Biochemist: The target is a VirK family protein from Acinetobacter pollinis: MMKKTLGAFVLFTLSLSTYASDHLFTFQDIKTSLMKGDSVNLVVDLNQCTNTEDVTKHGTMIGGLKVNSFLIRPNNTISFSDTHFTVNAAQQPIMQFIRYTLNADNSVIFNMKTLELPSYNILGKEVSYKCTLNNGIKFLKIDH

The starting design is a 63-residue minibinder: SQESLEEFMKEMKKMMEEAMKKGEGEIFFGDGLLVINPATTTPEEFEKKFKKFEDYFKKLQSQ

The two are predicted to dock like this:
């Protein structure tokens, strides 16, 4: 009787492990996958991240990117960037430069600078959000 | 894998639909692949843009 219950538990856990193989849960999993040349994508929901200057505030962006180019630093952090051309709430054309910094403690810093177009002048102040891996930002390997 | 991509797209769509219901925030994916303003985008426009985004990933995986 206990062996039947134990067997069902083992089968369930093996099934979950199969699906989890594409989800990169930790800094080390992400680093290893990137160094292997895997296709790594992220999903970010800034509503689940906190402003670094005020922990009671959240962001409102939802999105992601394919990580094409990255830098692994000697201090064991990983950096990569994204650029958006869009309009703000005032209908002004803007450019957003976004930098992600993935830290060994499984934190990710989302930093954004906004430029007004066509002048390229800095618009507003730089904003930063802190996300925890698997809470606000997830990384996935998508194989060919 | 195809299953992994389907799960990824389903989760992305769920989060974006929640933003669409609120009519707030910004929806984006790198290189201008997806840019949606929930406050000004109709559900029909959202579905069209999301379909193109989804097709991009399906094409990428088939390479």
């Amino acid at each position: 009787m206990m062996k039947k219950t134990l067997g069902a538990f083992v089968l369930f856990t093996l099934s979950l492990s199969t699906y989890a193989s594409d989800h990169l849960f930790t800094f080390q999993d992400i680093k290893t996958s990137l160094m292997k040349g895997d296709s790594v994508n992220l999903v970010v929901d800034l509503n689940q991240c906190t402003n670094t200057e005020d922990v009671t505030k959240h962001g409102t962006m939802i999105g992601g990117l394919k990580v094409n180019s990255f830098l692994i630093r000697p201090n064991n952090t990983i950096s990569f960037s994204d650029t958006h051309f869009t309009v703000n709430a005032a209908q002004q054309p803007i450019m957003q430069f976004i930098r992600y910094t993935l830290n060994a403690d499984n934190s990710v810093i989302f930093n954004m600078k906004t430029l007004e177009l066509p002048s390229y002048n800095i618009l507003g102040k730089e904003v930063s959000y802190k996300c925890t891996l698997n809470n606000g930002i997830k990384f996935l390997k998508i194989d060919h | 894998s195809q299953e992994s991509l389907e799960e990824f797209m389903k989760e992305m769509k769920k989060m974006m639909e929640e933003a669409m219901k609120k009519g707030e925030g910004e929806i984006f994916f790198g290189d201008g692949l997806l840019v949606i303003n929930p406050a000004t985008t109709t559900p029909e426009e959202f579905e069209k843009k999301f379909k193109k985004f989804e097709d991009y990933f399906k094409k990428l995986q088939s390479q």

How does it sit?

Structural biologist: Its first strand pairs with the target's backbone at T60, I62 and G64. Its first helix lays F8, M12 and M15 against a patch formed by target V43, I62 and L140, while its second helix reaches target I142. These structures and outcomes are all computed, so experiments might show something different.

Biochemist: What does K52->E do to the binder?

Structural biologist: K52, in the second helix, has no lasting contact with the target. With glutamate, the design is less likely to bind, by the model. No reliable binding pose emerges, and the contacts don't explain why.

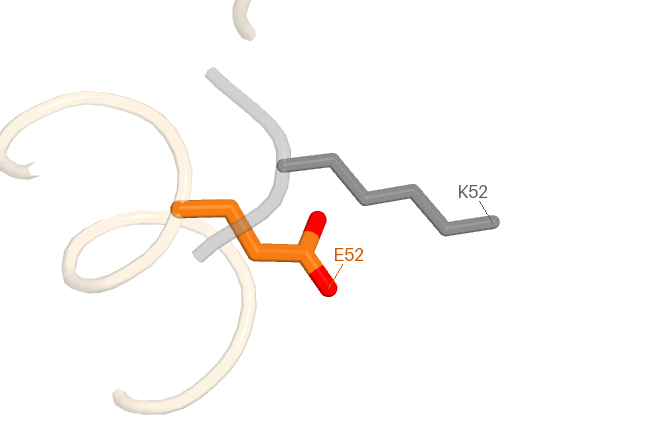
K52->E has no target residue near enough to draw; close-ups show old side chains in gray, new ones in orange and target residues in blue. Each close-up shows one of several predicted models, with close polar atoms joined by dashes; some don't hold up in repeat predictions, and the text doesn't count them.

Biochemist: And S4->K, in the first helix?

Structural biologist: S4 rests against target D22 and hydrogen-bonds to it. The predicted effect is negative, and the binder's placement becomes uncertain. Lysine could in principle pair with aspartate, but this spot may need a short side chain.

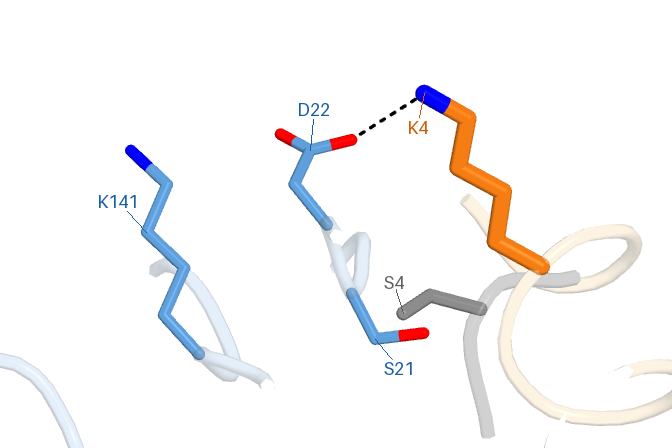
S4->K is shown with target S21, D22 and K141.

Biochemist: What about F29->M?

Structural biologist: F29, in the pairing strand, lies over target G64 and L65. The replacement is expected to reduce affinity sharply, with no dependable pose. Glycine leaves the target's backbone exposed, and a flat ring probably covers it better than flexible methionine.

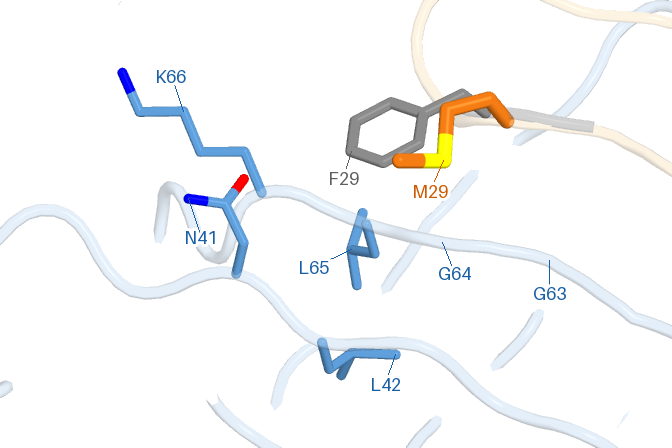
F29->M is shown with target N41, G64, L65 and their neighbors.

Biochemist: How does G25->S fare?

Structural biologist: G25, in the loop before that strand, only grazes target T60. This design is expected to be a weaker binder, and the model cannot place it convincingly. The loop may need backbone angles that glycine adopts more easily.

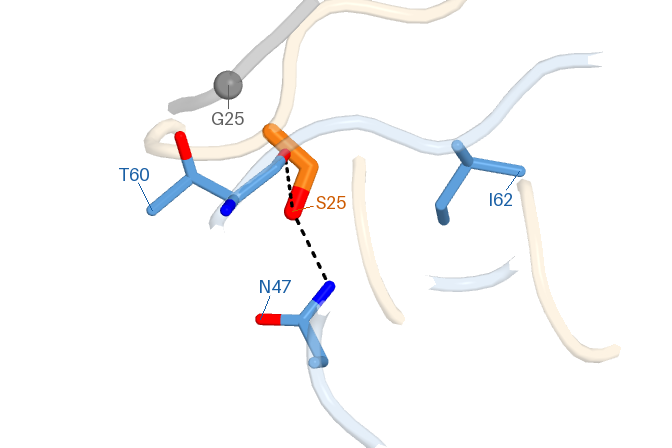
G25->S is shown with target N47, T60 and I62.

Biochemist: What happens with M12->Y/F57->A/L60->I?

Structural biologist: M12 sits against target V43. In the second helix, F57 meets target I142 and L60 brushes target H144. The predicted effect is strongly negative, with no clear pose. Tyrosine may crowd the first helix, or alanine may leave a cavity, but the three replacements can't be separated.

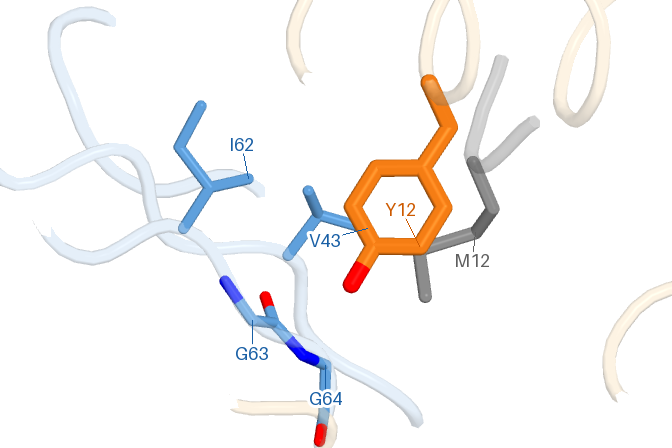
M12->Y is shown with target V43, I62, G63 and G64.

Biochemist: And F29->Y?

Structural biologist: This is again the ring over target G64 and L65. Tyrosine is expected to enhance affinity, and the design becomes the template, the best so far on which later replacements are made. Y29 keeps the packing and adds a hydrogen bond to target N41. It seems to supply the flat face that methionine lacks, plus a useful polar tip.

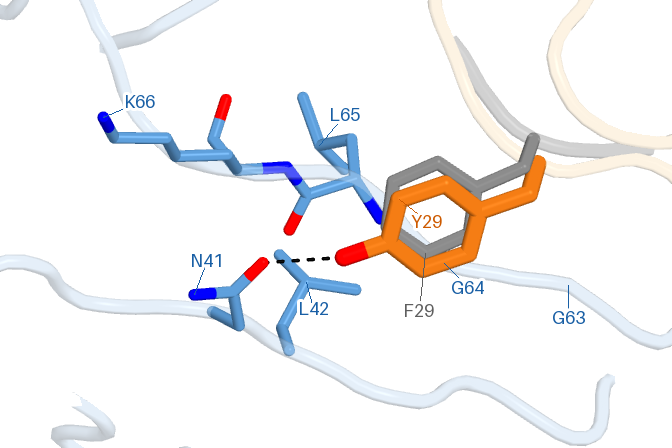
F29->Y is shown with target N41, G64, L65 and their neighbors.

Biochemist: What does A19->V do?

Structural biologist: A19, in the first helix, makes only glancing contact with target I62. By the model, the design is less likely to bind. Valine does pack against I62, and binder E26 gains contact with target M61, so the contacts don't account for the loss. Valine's poorer fit in helices may contribute.

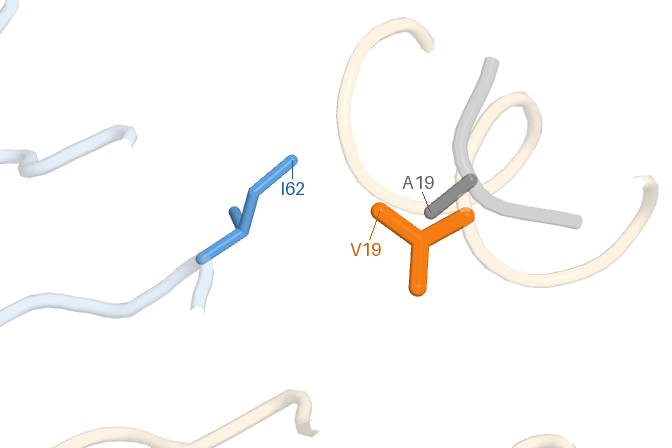
A19->V is shown with target I62.

Biochemist: How about V35->D?

Structural biologist: V35, in the second strand, has no consistent partner on the target. The predicted effect is positive, and D35 joins the template. It lies against target H84 and hydrogen-bonds to it, while binder E26 gains packing with target M61 and a hydrogen bond to target Q96. A short carboxylate probably suits this polar edge of the site.

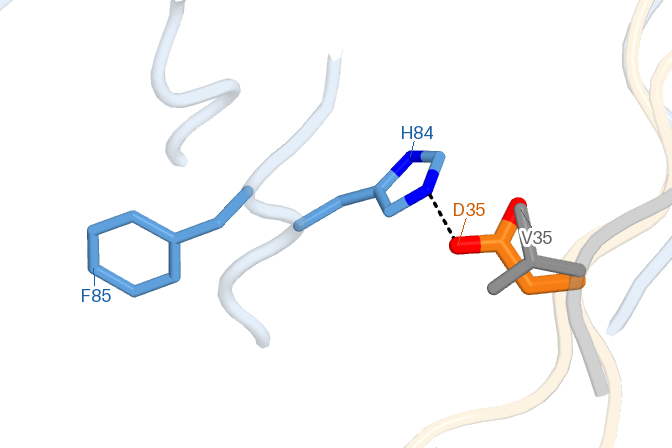
V35->D is shown with target H84 and F85.

Biochemist: What about E26->V/F28->Y/Y29->W, all in the pairing strand?

Structural biologist: Besides pairing with the target's backbone, E26 touches target M61 and Q96, and F28 lies against target M61, D82 and H84. Y29 covers target G64 and L65, with hydrogen bonds to N41 and the L65 backbone.

Predicted affinity is essentially unchanged, so the template stays. The strand pairing survives. V26 loses the Q96 bond, Y28 adds hydrogen bonds to target D82 and the T83 backbone, and W29 trades its hydrogen bonds for broader packing that includes target V43. Gains and losses may cancel.

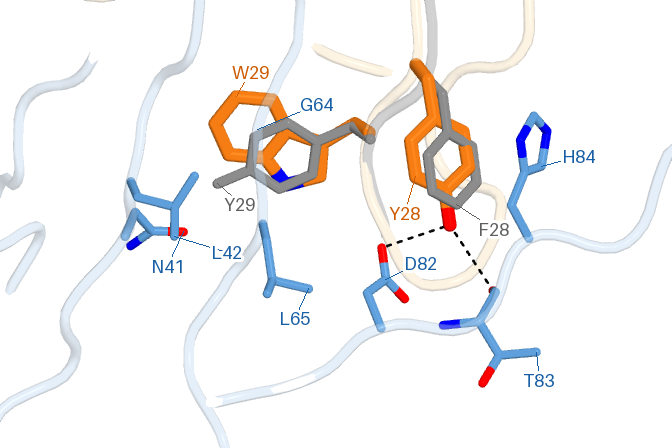
F28->Y/Y29->W is shown with target N41, G64, L65, D82, T83 and H84.

Biochemist: And F28->Q?

Structural biologist: That replaces the ring lying against target M61, D82 and H84. The model expects a weaker binder. Q28 keeps the backbone pairing and hydrogen-bonds to target H84 and Q96, but no longer packs against M61 or D82. The new bonds apparently don't make up for the ring's surface.

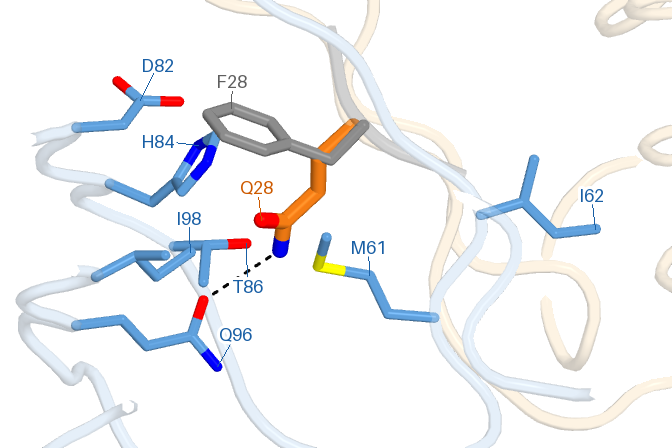
F28->Q is shown with target M61, D82, H84, Q96 and nearby residues.

Biochemist: What comes of E3->R/F57->L/Q63->S?

Structural biologist: E3, early in the first helix, has no regular target contact. F57 rests on target I142, and the terminal Q63 skims target H144. The design is far less likely to bind, by the model, and has no trustworthy pose. Both designs that shrink F57 fare badly, suggesting its ring matters, though neither tests it alone.

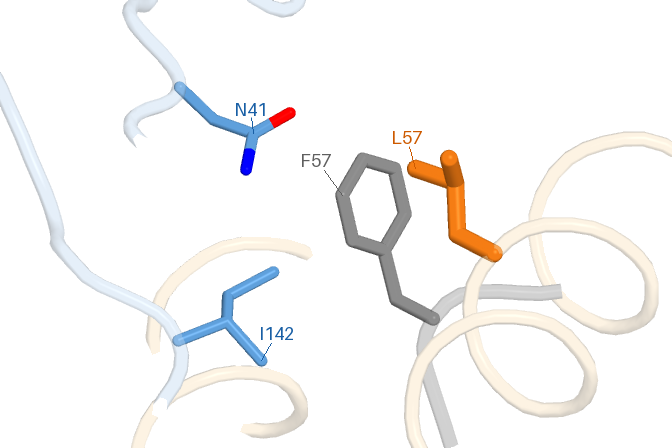
F57->L is shown with target N41 and I142.

Biochemist: How about S1->E/E7->Q/F28->Y?

Structural biologist: S1 lightly touches target S21 and D22, E7 has no stable partner, and F28 lies against target M61, D82 and H84. Together the replacements are expected to reduce affinity. E1 meets target H144, and Q7 just reaches target S17 and Y19. Y28 again bonds to target D82 and T83 but loses M61, and binder E26 loses its bond to target Q96. Those losses may matter, but no single replacement can be blamed.

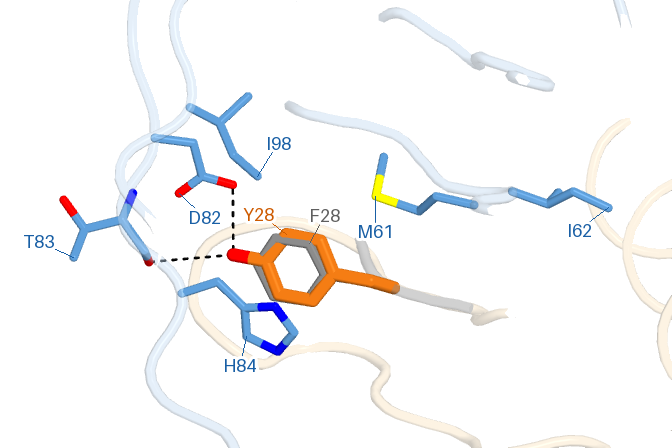
F28->Y is shown with target M61, D82, T83, H84 and nearby residues.

Biochemist: What does N37->K do?

Structural biologist: N37, in the loop after the second strand, makes no sustained contact with the target. The design is expected to be a stronger binder and becomes the template. K37 hydrogen-bonds to target T86, probably thanks to its longer reach. Elsewhere, binder F8 and F28 gain contact with target I142 and V44 respectively, while binder M16 and F57 lose target I62 and I142, so a shift in fit may also contribute.

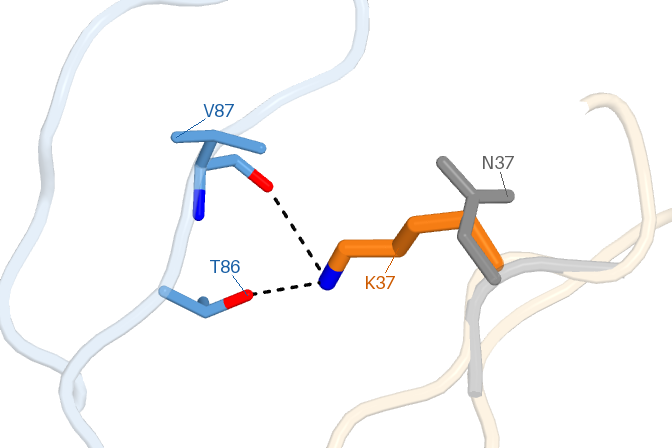
N37->K is shown with target T86 and V87.

Biochemist: And E3->Q/E11->K/G30->Y?

Structural biologist: E3 has no fixed partner, E11 forms a salt bridge with target K138, and G30 makes a backbone hydrogen bond to target G64. The predicted effect is severely negative, leaving the pose unresolved. K11 would face a like charge, and a bulky Y30 could disturb the end of the strand pairing. Either might be responsible.

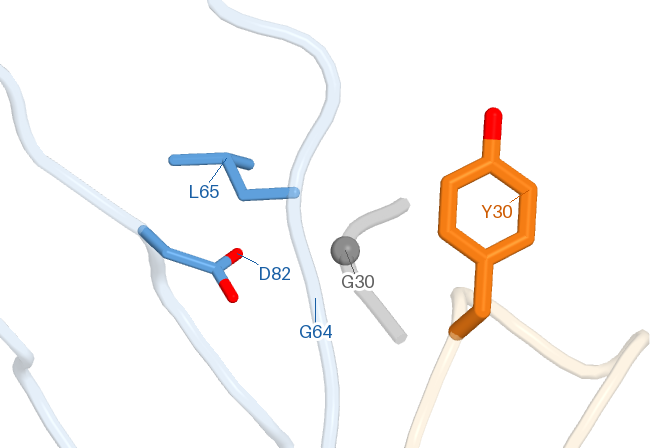
G30->Y is overlaid on the template's pose, with target G64, L65 and D82.

Biochemist: What about K22->N?

Structural biologist: Binder K22, late in the first helix, is just within reach of target N47. Asparagine makes the design less likely to bind, by the model. N22 has no persistent target contact, perhaps because it is too short, and it also favors helices less than lysine does.

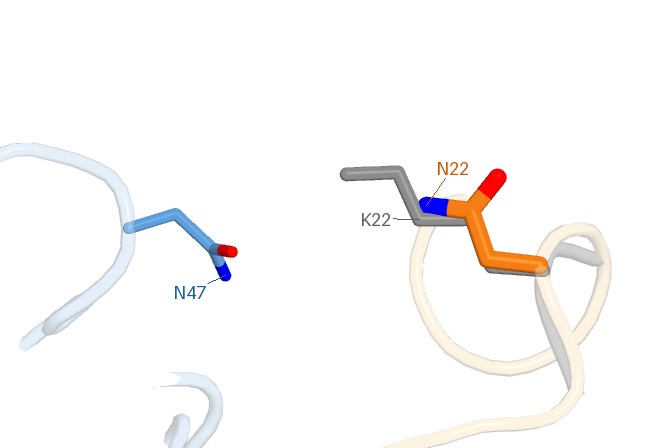
K22->N is shown with target N47.

Biochemist: How does F8->Y/M15->L/K52->E fare?

Structural biologist: F8 nestles among target N41, V43, L140 and I142. M15 lies against target V43, D45 and I62, and K52 still has no target partner. The combination is expected to enhance affinity, and all three enter the template.

Y8 packs against target N41, L42 and I142 and hydrogen-bonds to the L42 backbone. L15 keeps only D45, and E52 stays clear of the target. Binder E7 and M16 now meet target L140 and I62 respectively, and Y29 exchanges its bond to target N41 for one to the K66 backbone. The Y8 hydroxyl is a plausible contributor, but nothing isolates it. K52->E alone was unfavorable in the starting design, so it may simply be tolerated here.

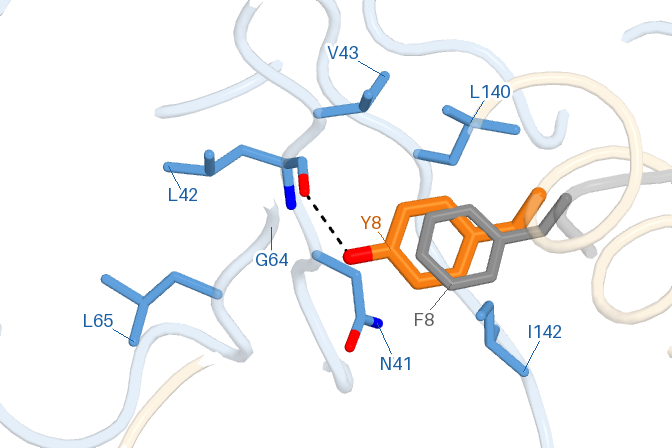
F8->Y is shown with target N41, L42, V43, L140, I142 and nearby residues.

Biochemist: And E11->D?

Structural biologist: E11 supplies the salt bridge to target K138. The predicted effect is about neutral, and the template keeps glutamate. D11 preserves the bridge, and binder Y29 regains its bond to target N41. Charge seems to matter more than length here.

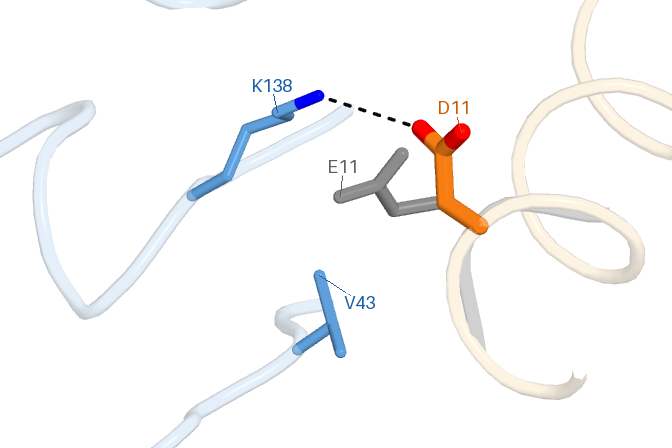
E11->D is shown with target V43 and K138.

Biochemist: Which design is best overall?

Structural biologist: The one carrying F8->Y/M15->L/F29->Y/V35->D/N37->K/K52->E: SQESLEEYMKEMKKLMEEAMKKGEGEIFYGDGLLDIKPATTTPEEFEKKFKEFEDYFKKLQSQ

It is expected to be a much stronger binder than the start, and its interface is modelled with confidence. In this complex, binder D35 and K37 both hydrogen-bond to target T86, and F57 again meets target I142. Binder D31 sits near target D82, a possible repulsion that remains untested.

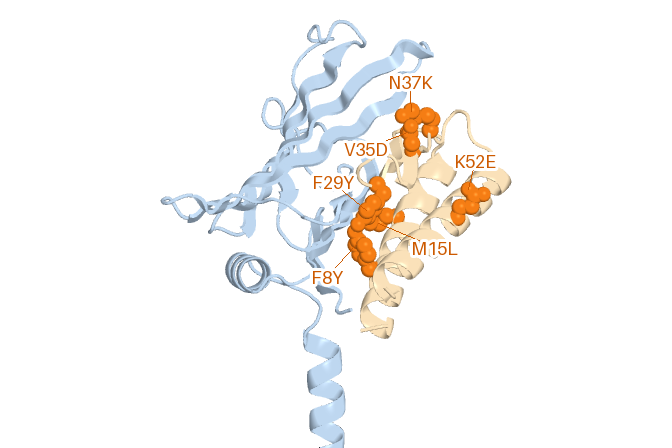
The final complex shows the target in pale blue, the binder in pale orange and the side chains that differ from the start as orange spheres.

Biochemist: So what does this target want from a binder?

Structural biologist: The predictions favor a strand, binder positions 26 to 30, paired with target T60, I62 and G64. It does best with phenylalanine at 28 against target M61 and H84, and tyrosine at 29 over target G64 and L65. Nearby, aspartate at 35 and lysine at 37 suit the polar stretch around target H84 and T86.

In the first helix, they favor a small polar residue at 4 for target D22, an acid at 11 for target K138, and a long lysine at 22 for target N47. The best design also covers target V43, I62 and I142 with Y8, M12, M16 and F57, though these are not tested singly.

The predictions argue against removing the rings at 28 or 29, putting valine at 19, or replacing G25 with serine. On evidence from combined replacements only, they also discourage shrinking F57, enlarging M12 or G30, and reversing the charge at 11.